# Substitutions in a minibinder against a response regulator receiver domain

The target is a response regulator receiver domain-containing protein from Alphaproteobacteria.

Target sequence: MTARILIVEDEVLVAMEMEAIIEESGFQPVGIAADSLEALKLAEDKPDVALVDLNLRDGLTGPDVGRELAKRGIVVVFVTANPRLLADGIPGALGVVEKPLDDGLIASIISFAIAKREGRDVVPPACFLPFSGDVASRQVGGRHAHG

Starting binder sequence: NKVKEKKDKFEFGLKKVFKKFQKKADKKDRKDIIKEYKKIAKEFEKFIEKNKNDKDFLKKFLKKKREIIKLLMKIRDLIKKGRKKKKKKKKKR

Predicted starting complex, target first:
């Protein structure tokens, strides 16, 4: 059972790094997509998990790509230098993690994503911001509820 | 042949990265970037020849890719520093 991982990232060097870490961690990269069209094409291979950057070759299309991949049953984790752009969450996606990523964090994120797909109750990795209903979004500005 | 596929894929990525380095770097640095590309490509070719029949090839290959990628990221960061310095100089005008 080797998880199959889609990388959605337009910077070649960053994508190569992610791919190498994924392979080294014992997972199977299914490809690298630099834009929306490539991501949706590679999604036809039915990856288990997609790691999706917000800014791609065709613009700030990562959120829309992630939403579509999630509709297709792929576990989506966003990877970005700017997680606040997703403060409201993306329906169906698991959450967001802030760049830069180290080796251990990528492996932990993938393992966490697979565990969540299997219905297991697990502790999220450090620096992971889950999209879980209104509670996660409101915690960014949550003091107003009392006063 | 999985060794050849992995070699060709990484070499293609390496070439694309250095092509982008050359476009983004100052003209004065382009000779050094070409020299560094040739050095890395030669080292990688030697690594493949030495290890292609090794039973631990995949593990060694992934380690070598990681070493090269880390070096490429240092080069990228140096190029980015030069670009930011040039942008600040233009804005002061």
């Amino acid at each position: 059972m080797t998880a199959r991982i889609l990388i959605v990232e337009d910077e070649v060097l960053v994508a190569m790094e992610m791919e190498a870490i994924i392979e080294e961690s014992g997972f199977q990269p299914v490809g690298i997509a630099a834009d929306s069209l490539e991501a949706l094409k590679l999604a036809e291979d039915k990856p288990d998990v997609a790691l999706v950057d917000l800014n791609l070759r065709d613009g700030l299309t990562g959120p829309d790509v992630g939403r579509e991949l999630a509709k297709r049953g792929i576990v989506v984790v966003f990877v970005t230098a700017n997680p606040r752009l997703l403060a409201d969450g993306i329906p169906g996606a698991l959450g967001v993690v802030e760049k830069p990523l180290d080796d251990g964090l990528i492996a932990s994120i993938i393992s966490f994503a697979i565990a969540k797909r299997e219905g297991r109750d697990v502790v999220p990795p450090a620096c992971f911001l889950p999209f879980s209903g209104d509670v996660a979004s409101r915690q960014v500005g949550g003091r107003h509820a009392h006063g | 042949n999985k060794v050849k596929e992995k070699k060709d894929k990484f070499e293609f990525g390496l070439k694309k990265v250095f092509k982008k380095f050359q476009k983004k770097a100052d003209k004065k640095d382009r000779k050094d970037i070409i020299k560094e590309y040739k050095k890395i490509a030669k080292e990688f070719e030697k690594f493949i020849e030495k290890n292609k029949n090794d039973k631990d090839f995949l593990k060694k290959f992934l380690k070598k890719k990681r070493e090269i990628i880390k070096l490429l990221m240092k080069i990228r960061d140096l190029i980015k520093k030069g670009r930011k310095k040039k942008k600040k100089k233009k804005k002061k005008r």

All structures and effects below come from comparing computer predictions of the complex, and none is measured.

1. The starting binder is the first template, the design against which a variant is judged. Its Arg66, in helix 3, rests on the target's Ala20 and forms salt bridges with Glu24 and Asp103. What does changing Arg66 to Leu do? Result: Predicted binding is greatly reduced, and the template stays. Leucine lies against Ala20 and Glu24 but cannot pair with either acid, so nonpolar contact seems a poor exchange for the charge.

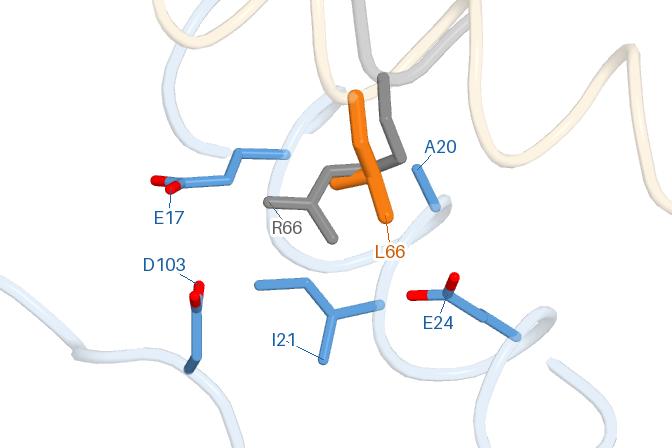
Arg66 to Leu near the target's Glu24 and Asp103, with the old side chain gray, the new one orange and target residues blue. These views use one predicted model apiece and draw its polar contacts as dashes; the text counts only contacts that most of the models share.

2. Further along helix 3, the binder's Arg76 pairs with the target's Glu11 and leans on its Leu13. How does Arg76 to Ala fare? Result: The substitution is predicted to destabilize the complex severely and is dropped. Alanine only grazes Leu13, and the salt bridge is gone. Arginine probably serves twice here, with its tip meeting the acid and its long stem covering the leucine.

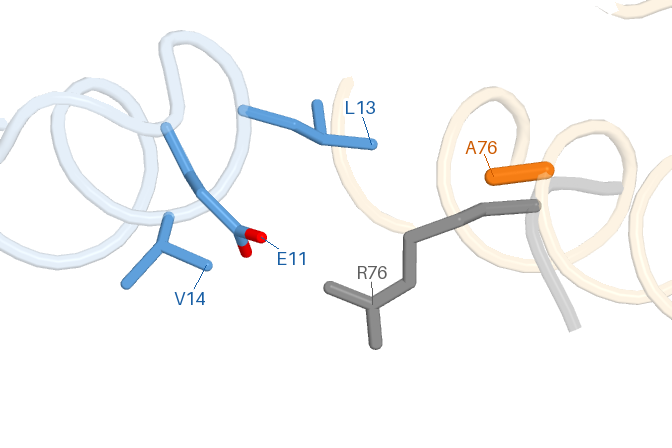
Arg76 to Ala beside the target's Glu11, Leu13 and Val14.

3. The binder's Phe21, in helix 1, just brushes the target's Leu13, while Arg66 and Arg76 bridge to Glu24, Asp103 and Glu11. What follows from combining Phe21 to Tyr, Arg66 to Tyr and Arg76 to His? Result: This variant is far inferior by the score and is discarded. No reliable binding pose emerges. Losing both arginines is a plausible cause, although the three effects cannot be separated.

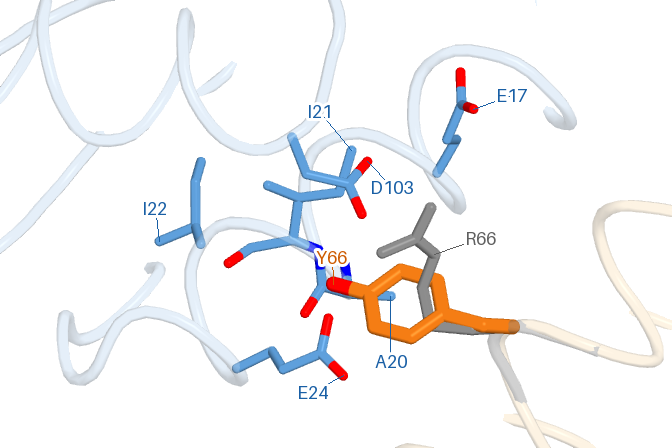
Arg66 to Tyr near the target's Glu24 and Asp103, with the variant overlaid on the template's pose.

4. Met73, in the binder's helix 3, lies against the target's Leu13 and Glu17. What is the effect of Met73 to Phe? Result: Predicted binding is improved, and this variant becomes the template. Phenylalanine keeps both contacts and also reaches the target's Val14. The broad, rigid ring probably covers this nonpolar patch more fully than the slender methionine does.

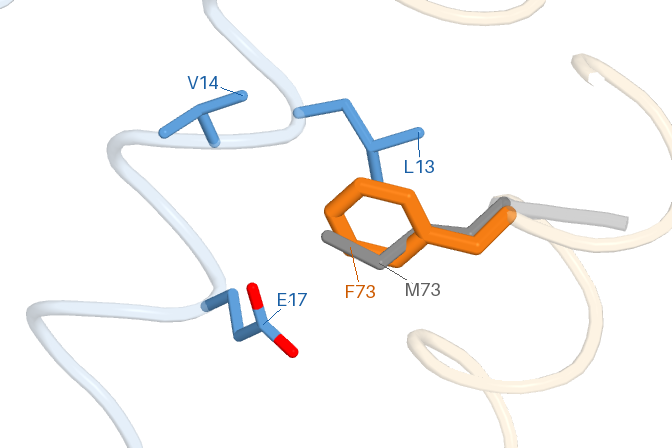
Met73 to Phe with the target's Leu13, Val14 and Glu17.

5. In the new template, the binder's Arg66 touches the target's Ala20, Ile21 and Glu24 and bridges to Glu24 and Asp103. How does Arg66 to Tyr perform alone? Result: It is predicted to destabilize the complex strongly and is not kept. The binder's placement becomes uncertain. Tyrosine offers bulk and a hydroxyl but, like leucine, no charge, which suggests that the two acids need a positive partner.

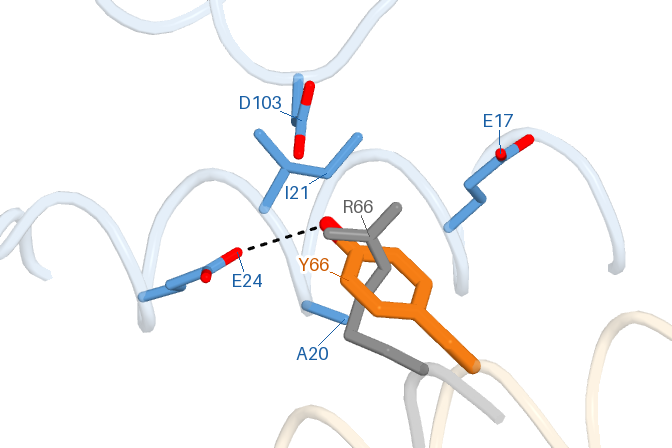
Arg66 to Tyr among the target's Ala20, Ile21, Glu24 and Asp103.

6. The neighboring binder residue, Lys65, forms a salt bridge with the target's Glu23. What happens on changing Lys65 to Thr? Result: Predicted binding is sharply reduced, so lysine stays. The model finds no dependable arrangement for the pair. Threonine is short and neutral, and presumably cannot replace the link to Glu23. Its branched side chain is also less suited to a helix.

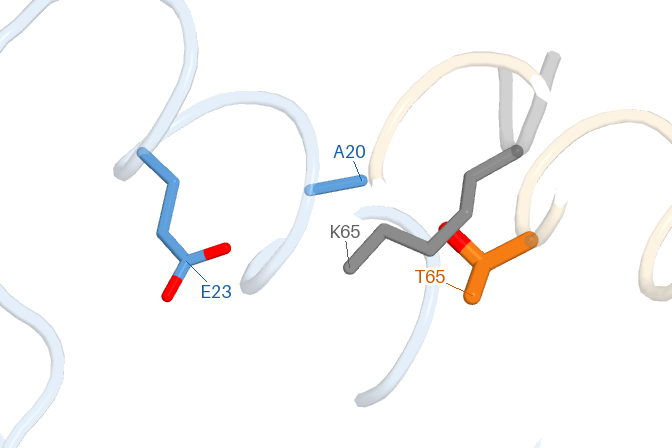
Lys65 to Thr near the target's Ala20 and Glu23.

7. With the binder's Lys65 again paired with the target's Glu23, what comes of Lys65 to Glu? Result: The variant is much inferior by the score and is set aside. The binder takes up a different pose, in which Glu65 makes no lasting contact with the target. Putting an acid opposite an acid probably turns attraction into repulsion.

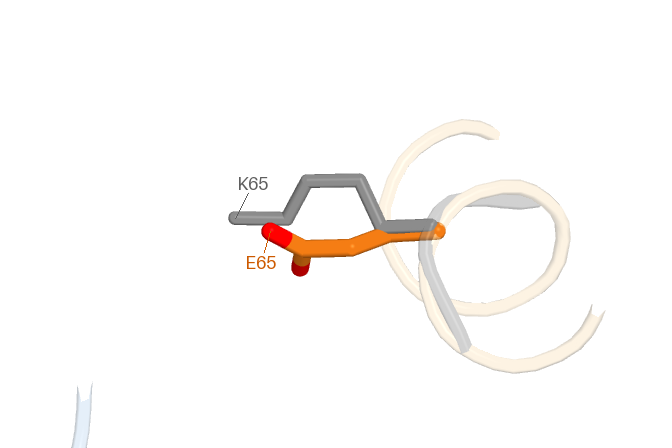
Lys65 to Glu, with the old binder overlaid on the new pose and no target residue close enough to draw.

8. At the same salt bridge with the target's Glu23, how does the binder respond to Lys65 to His? Result: The substitution is predicted to destabilize the complex greatly, and the template stands. No trustworthy pose is found. Histidine is shorter than lysine and mostly uncharged at neutral pH, so this site appears to need both reach and a full positive charge.

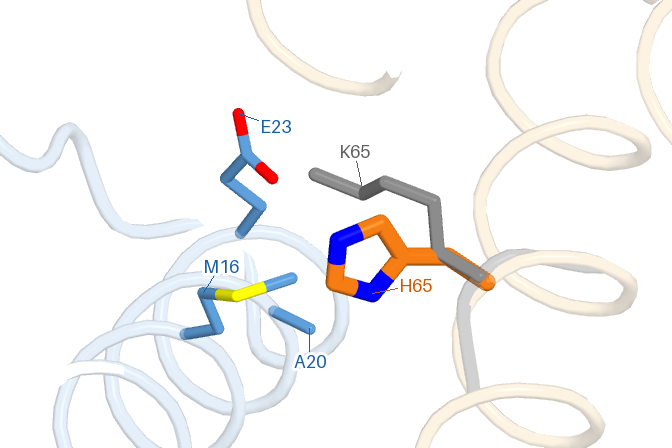
Lys65 to His near the target's Met16, Ala20 and Glu23, with the variant overlaid on the template's pose.

9. Three binder residues meet the target's Leu13: Phe21 lightly, Leu72 more fully, and Phe73 while also covering Val14 and Glu17. What do Phe21 to Leu, Leu72 to Glu and Phe73 to Ile do together? Result: Predicted binding is heavily reduced, and none is retained. The complex has no well-defined pose. Removing two rings and placing a charge beside Leu13 could each spoil the nonpolar packing, but their shares are unknown.

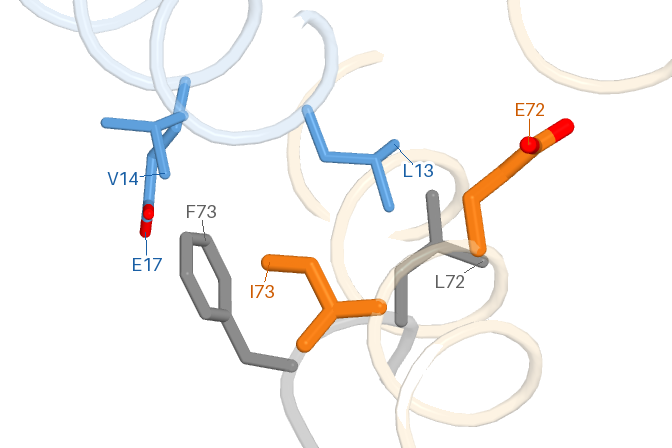
Phe73 to Ile and Leu72 to Glu by the target's Leu13, Val14 and Glu17.

10. Gly13, in the binder's helix 1, makes only faint contact with the target's Val12 and Met16. What is the outcome of Gly13 to Leu? Result: By the score this variant is far inferior, and the template keeps its glycine. The prediction settles on no reliable pose. Leucine generally suits both a helix and nonpolar neighbors, and the contacts do not explain the loss.

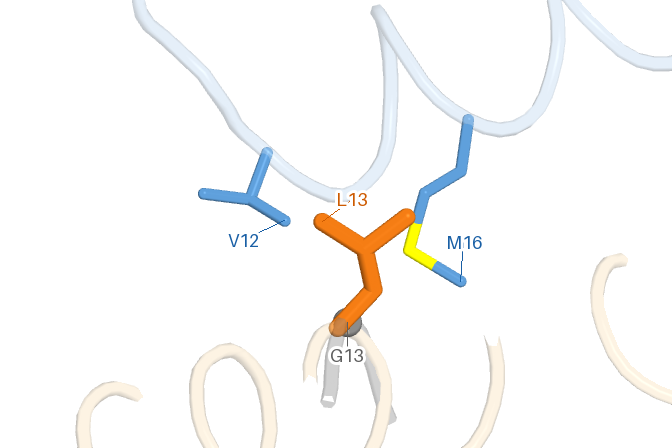
Gly13 to Leu near the target's Val12 and Met16, with the variant overlaid on the template's pose.

11. Arg30 sits in the binder's helix 2 and has no persistent contact with the target. How does Arg30 to Tyr compare? Result: Predicted binding is greatly reduced, and the substitution is dropped. The pose is again uncertain. No lost interface contact accounts for this, though an effect on the binder's own fold or overall charge is possible.

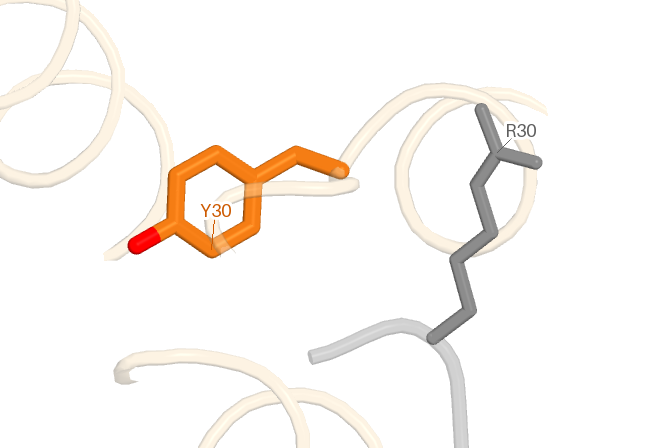
Arg30 to Tyr, with the variant overlaid on the template's pose and no target residue close enough to draw.

12. The binder's Ile69, in helix 3, nestles against the target's Met16 and Glu17. What does Ile69 to Tyr bring? Result: It is predicted to destabilize the complex severely, so isoleucine remains. No convincing pose is obtained. This position lies in the middle of the helix's contact face, where a long ring with a polar tip may be too large to fit.

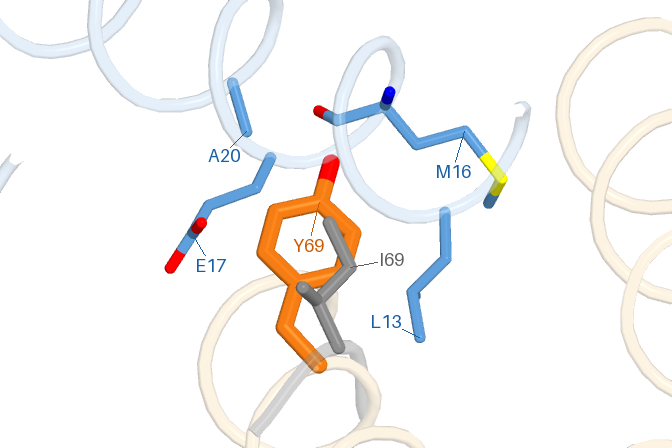
Ile69 to Tyr near the target's Met16 and Glu17, with the variant overlaid on the template's pose.

13. In the binder's helix 1, Gly13 grazes the target's Val12 and Met16, and Lys20 grazes Glu11. The binder's Lys80, in helix 3, has no regular partner. What is the joint effect of Gly13 to Leu, Lys20 to Gln and Lys80 to Arg? Result: Predicted binding is improved, and all three enter the template. The binder's Leu13 lies against the target's Met16 and Ile32. Gln20 hydrogen-bonds to the backbone of the target's Asp10 and Val12 and rests on Val12, while Arg80 gains a salt bridge with Glu11. Elsewhere, the binder's Phe21 settles onto the target's Leu13 and Leu62 onto Glu24, while Arg66 leaves Ala20. No single substitution can take the credit. Since Gly13 to Leu scores poorly alone, the new polar links may hold the binder where the leucine can be accommodated.

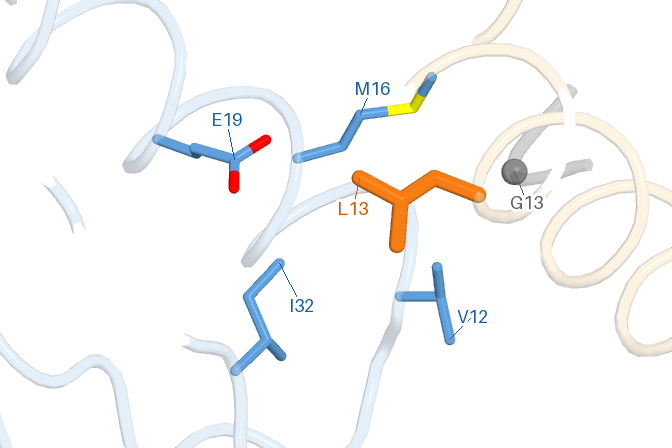
Gly13 to Leu with the target's Val12, Met16, Glu19 and Ile32.

14. The binder's Lys6, in helix 1, skims the target's Glu23, and Gln20 bonds to the backbone of Asp10 and Val12. The binder's Lys65 touches Ala20 and pairs with Glu23. How do Lys6 to His, Gln20 to Ile and Lys65 to Tyr fare together? Result: The variant is far inferior by the score and is not adopted. His6 still skims Glu23, Ile20 merely brushes Val12, and Tyr65 lies on Met16 and Ala20. The backbone hydrogen bonds and the salt bridge are both lost, and either loss could contribute.

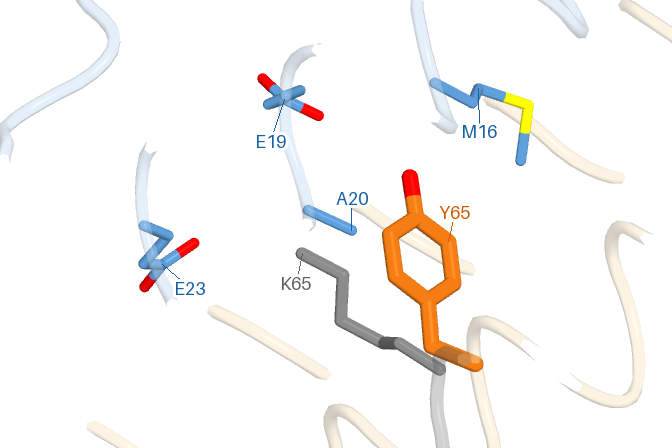
Lys65 to Tyr near the target's Met16, Glu19, Ala20 and Glu23.

15. Along the binder's helix 3, Leu62 rests on the target's Glu23 and Glu24. Arg66 touches Ile21 and bridges to Glu24 and Asp103, and Arg76 touches Leu13 and bridges to Glu11. What follows from Leu62 to Glu, Arg66 to Met and Arg76 to Asn? Result: The set is predicted to destabilize the complex greatly and is discarded. No dependable pose remains. Removing two positive charges and adding a negative one probably conflicts with this acidic surface.

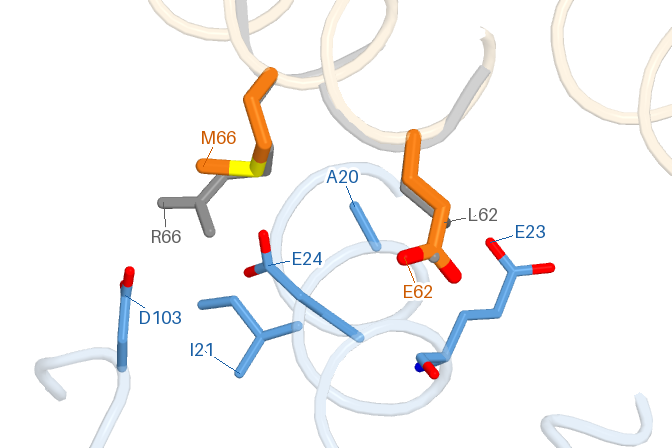
Arg66 to Met and Leu62 to Glu near the target's Glu23, Glu24 and Asp103, with the variant overlaid on the template's pose.

16. The binder's Leu13 sits against the target's Met16 and Ile32. What happens with Leu13 to Phe? Result: Predicted binding is much reduced, and leucine stays. The ring keeps both contacts and adds the target's Val12, while the binder's Lys65 gains a salt bridge with Glu19. These contacts do not explain the decline, though the larger ring may fit with some strain.

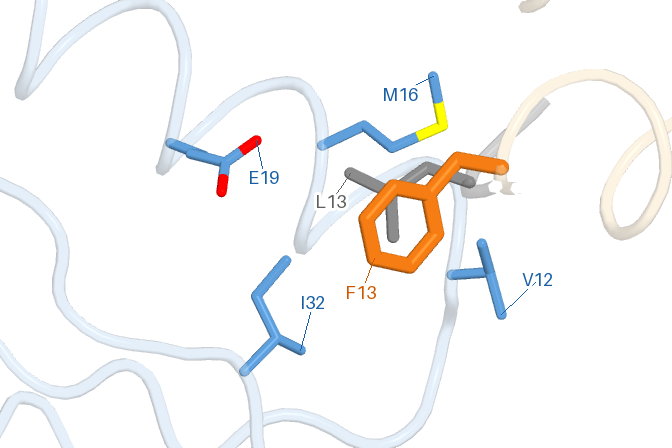
Leu13 to Phe beside the target's Val12, Met16, Glu19 and Ile32.

17. The binder's Gln20 holds the target's backbone at Asp10 and Val12, Arg66 pairs with Glu24 and Asp103, and Leu72 touches the target's Leu13. What do Gln20 to Arg, Arg66 to Tyr and Leu72 to Phe do in combination? Result: The variant is far inferior by the score, leaving the template in place. The binder adopts another pose, with Arg20 bridging to the target's Glu17, Glu24 and Asp103 and touching Ala20 and Ile21. Tyr66 has no stable contact, and Phe72 meets the target's Leu13 and Met16. Arg20 takes over the acids that Arg66 held, which suggests that this patch attracts an arginine even at the cost of the original arrangement.

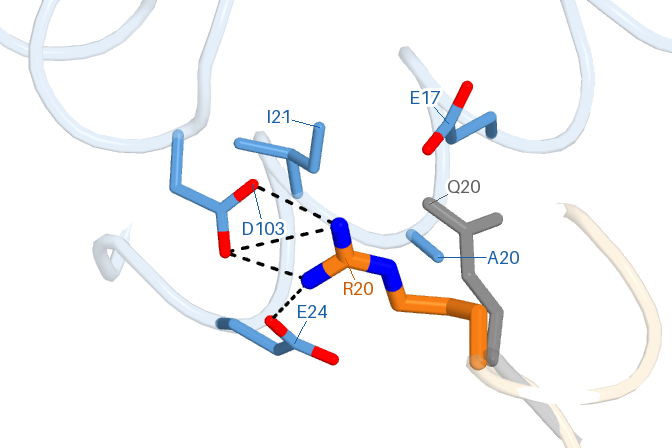
Gln20 to Arg with the target's Glu17, Glu24 and Asp103, the old binder overlaid on the new pose.

The best design is variant 13, which carries Met73 to Phe, Gly13 to Leu, Lys20 to Gln and Lys80 to Arg. It is superior to the starting binder by the score, and its interface is predicted with confidence.

Final binder sequence: NKVKEKKDKFEFLLKKVFKQFQKKADKKDRKDIIKEYKKIAKEFEKFIEKNKNDKDFLKKFLKKKREIIKLLFKIRDLIRKGRKKKKKKKKKR

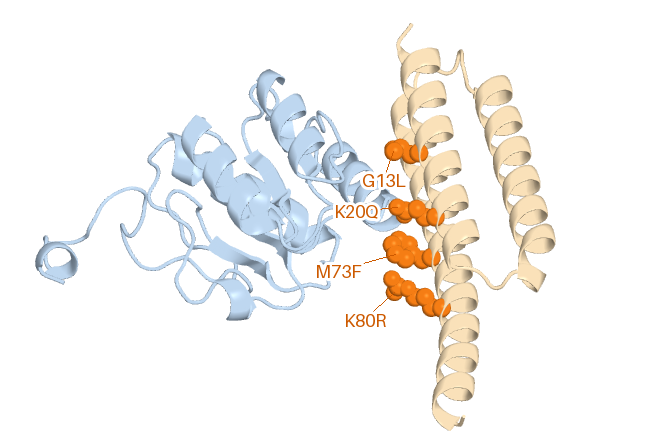
The whole final complex, with the target pale blue, the binder pale orange and the side chains that differ from the start as orange spheres.

The predictions favor a binder that covers the target's nonpolar patch and meets the surrounding acids with long, positive side chains. On the binder's helix 3, that means Arg66 for Glu24 and Asp103, Lys65 for Glu23 and Arg76 for Glu11. Between them, compact Ile69 suits the target's Met16 and Glu17, Leu72 rests on its Leu13, and a phenylalanine at 73 extends the cover to Val14.

On helix 1, the binder's Phe10, Lys16 and Val17 line the target's Met16, Val12 and Leu13, and Lys9 pairs with Glu19, though no variant tests these positions. The binder's Leu13, Gln20 and Arg80 are favored as a set, supplying nonpolar contact, backbone hydrogen bonds and another salt bridge to Glu11.

The predictions disfavor neutral replacements at binder positions 65, 66 and 76, an acid facing the target's Glu23, tyrosine at 69 or 30, phenylalanine at 13, and leucine at 13 without its companion substitutions.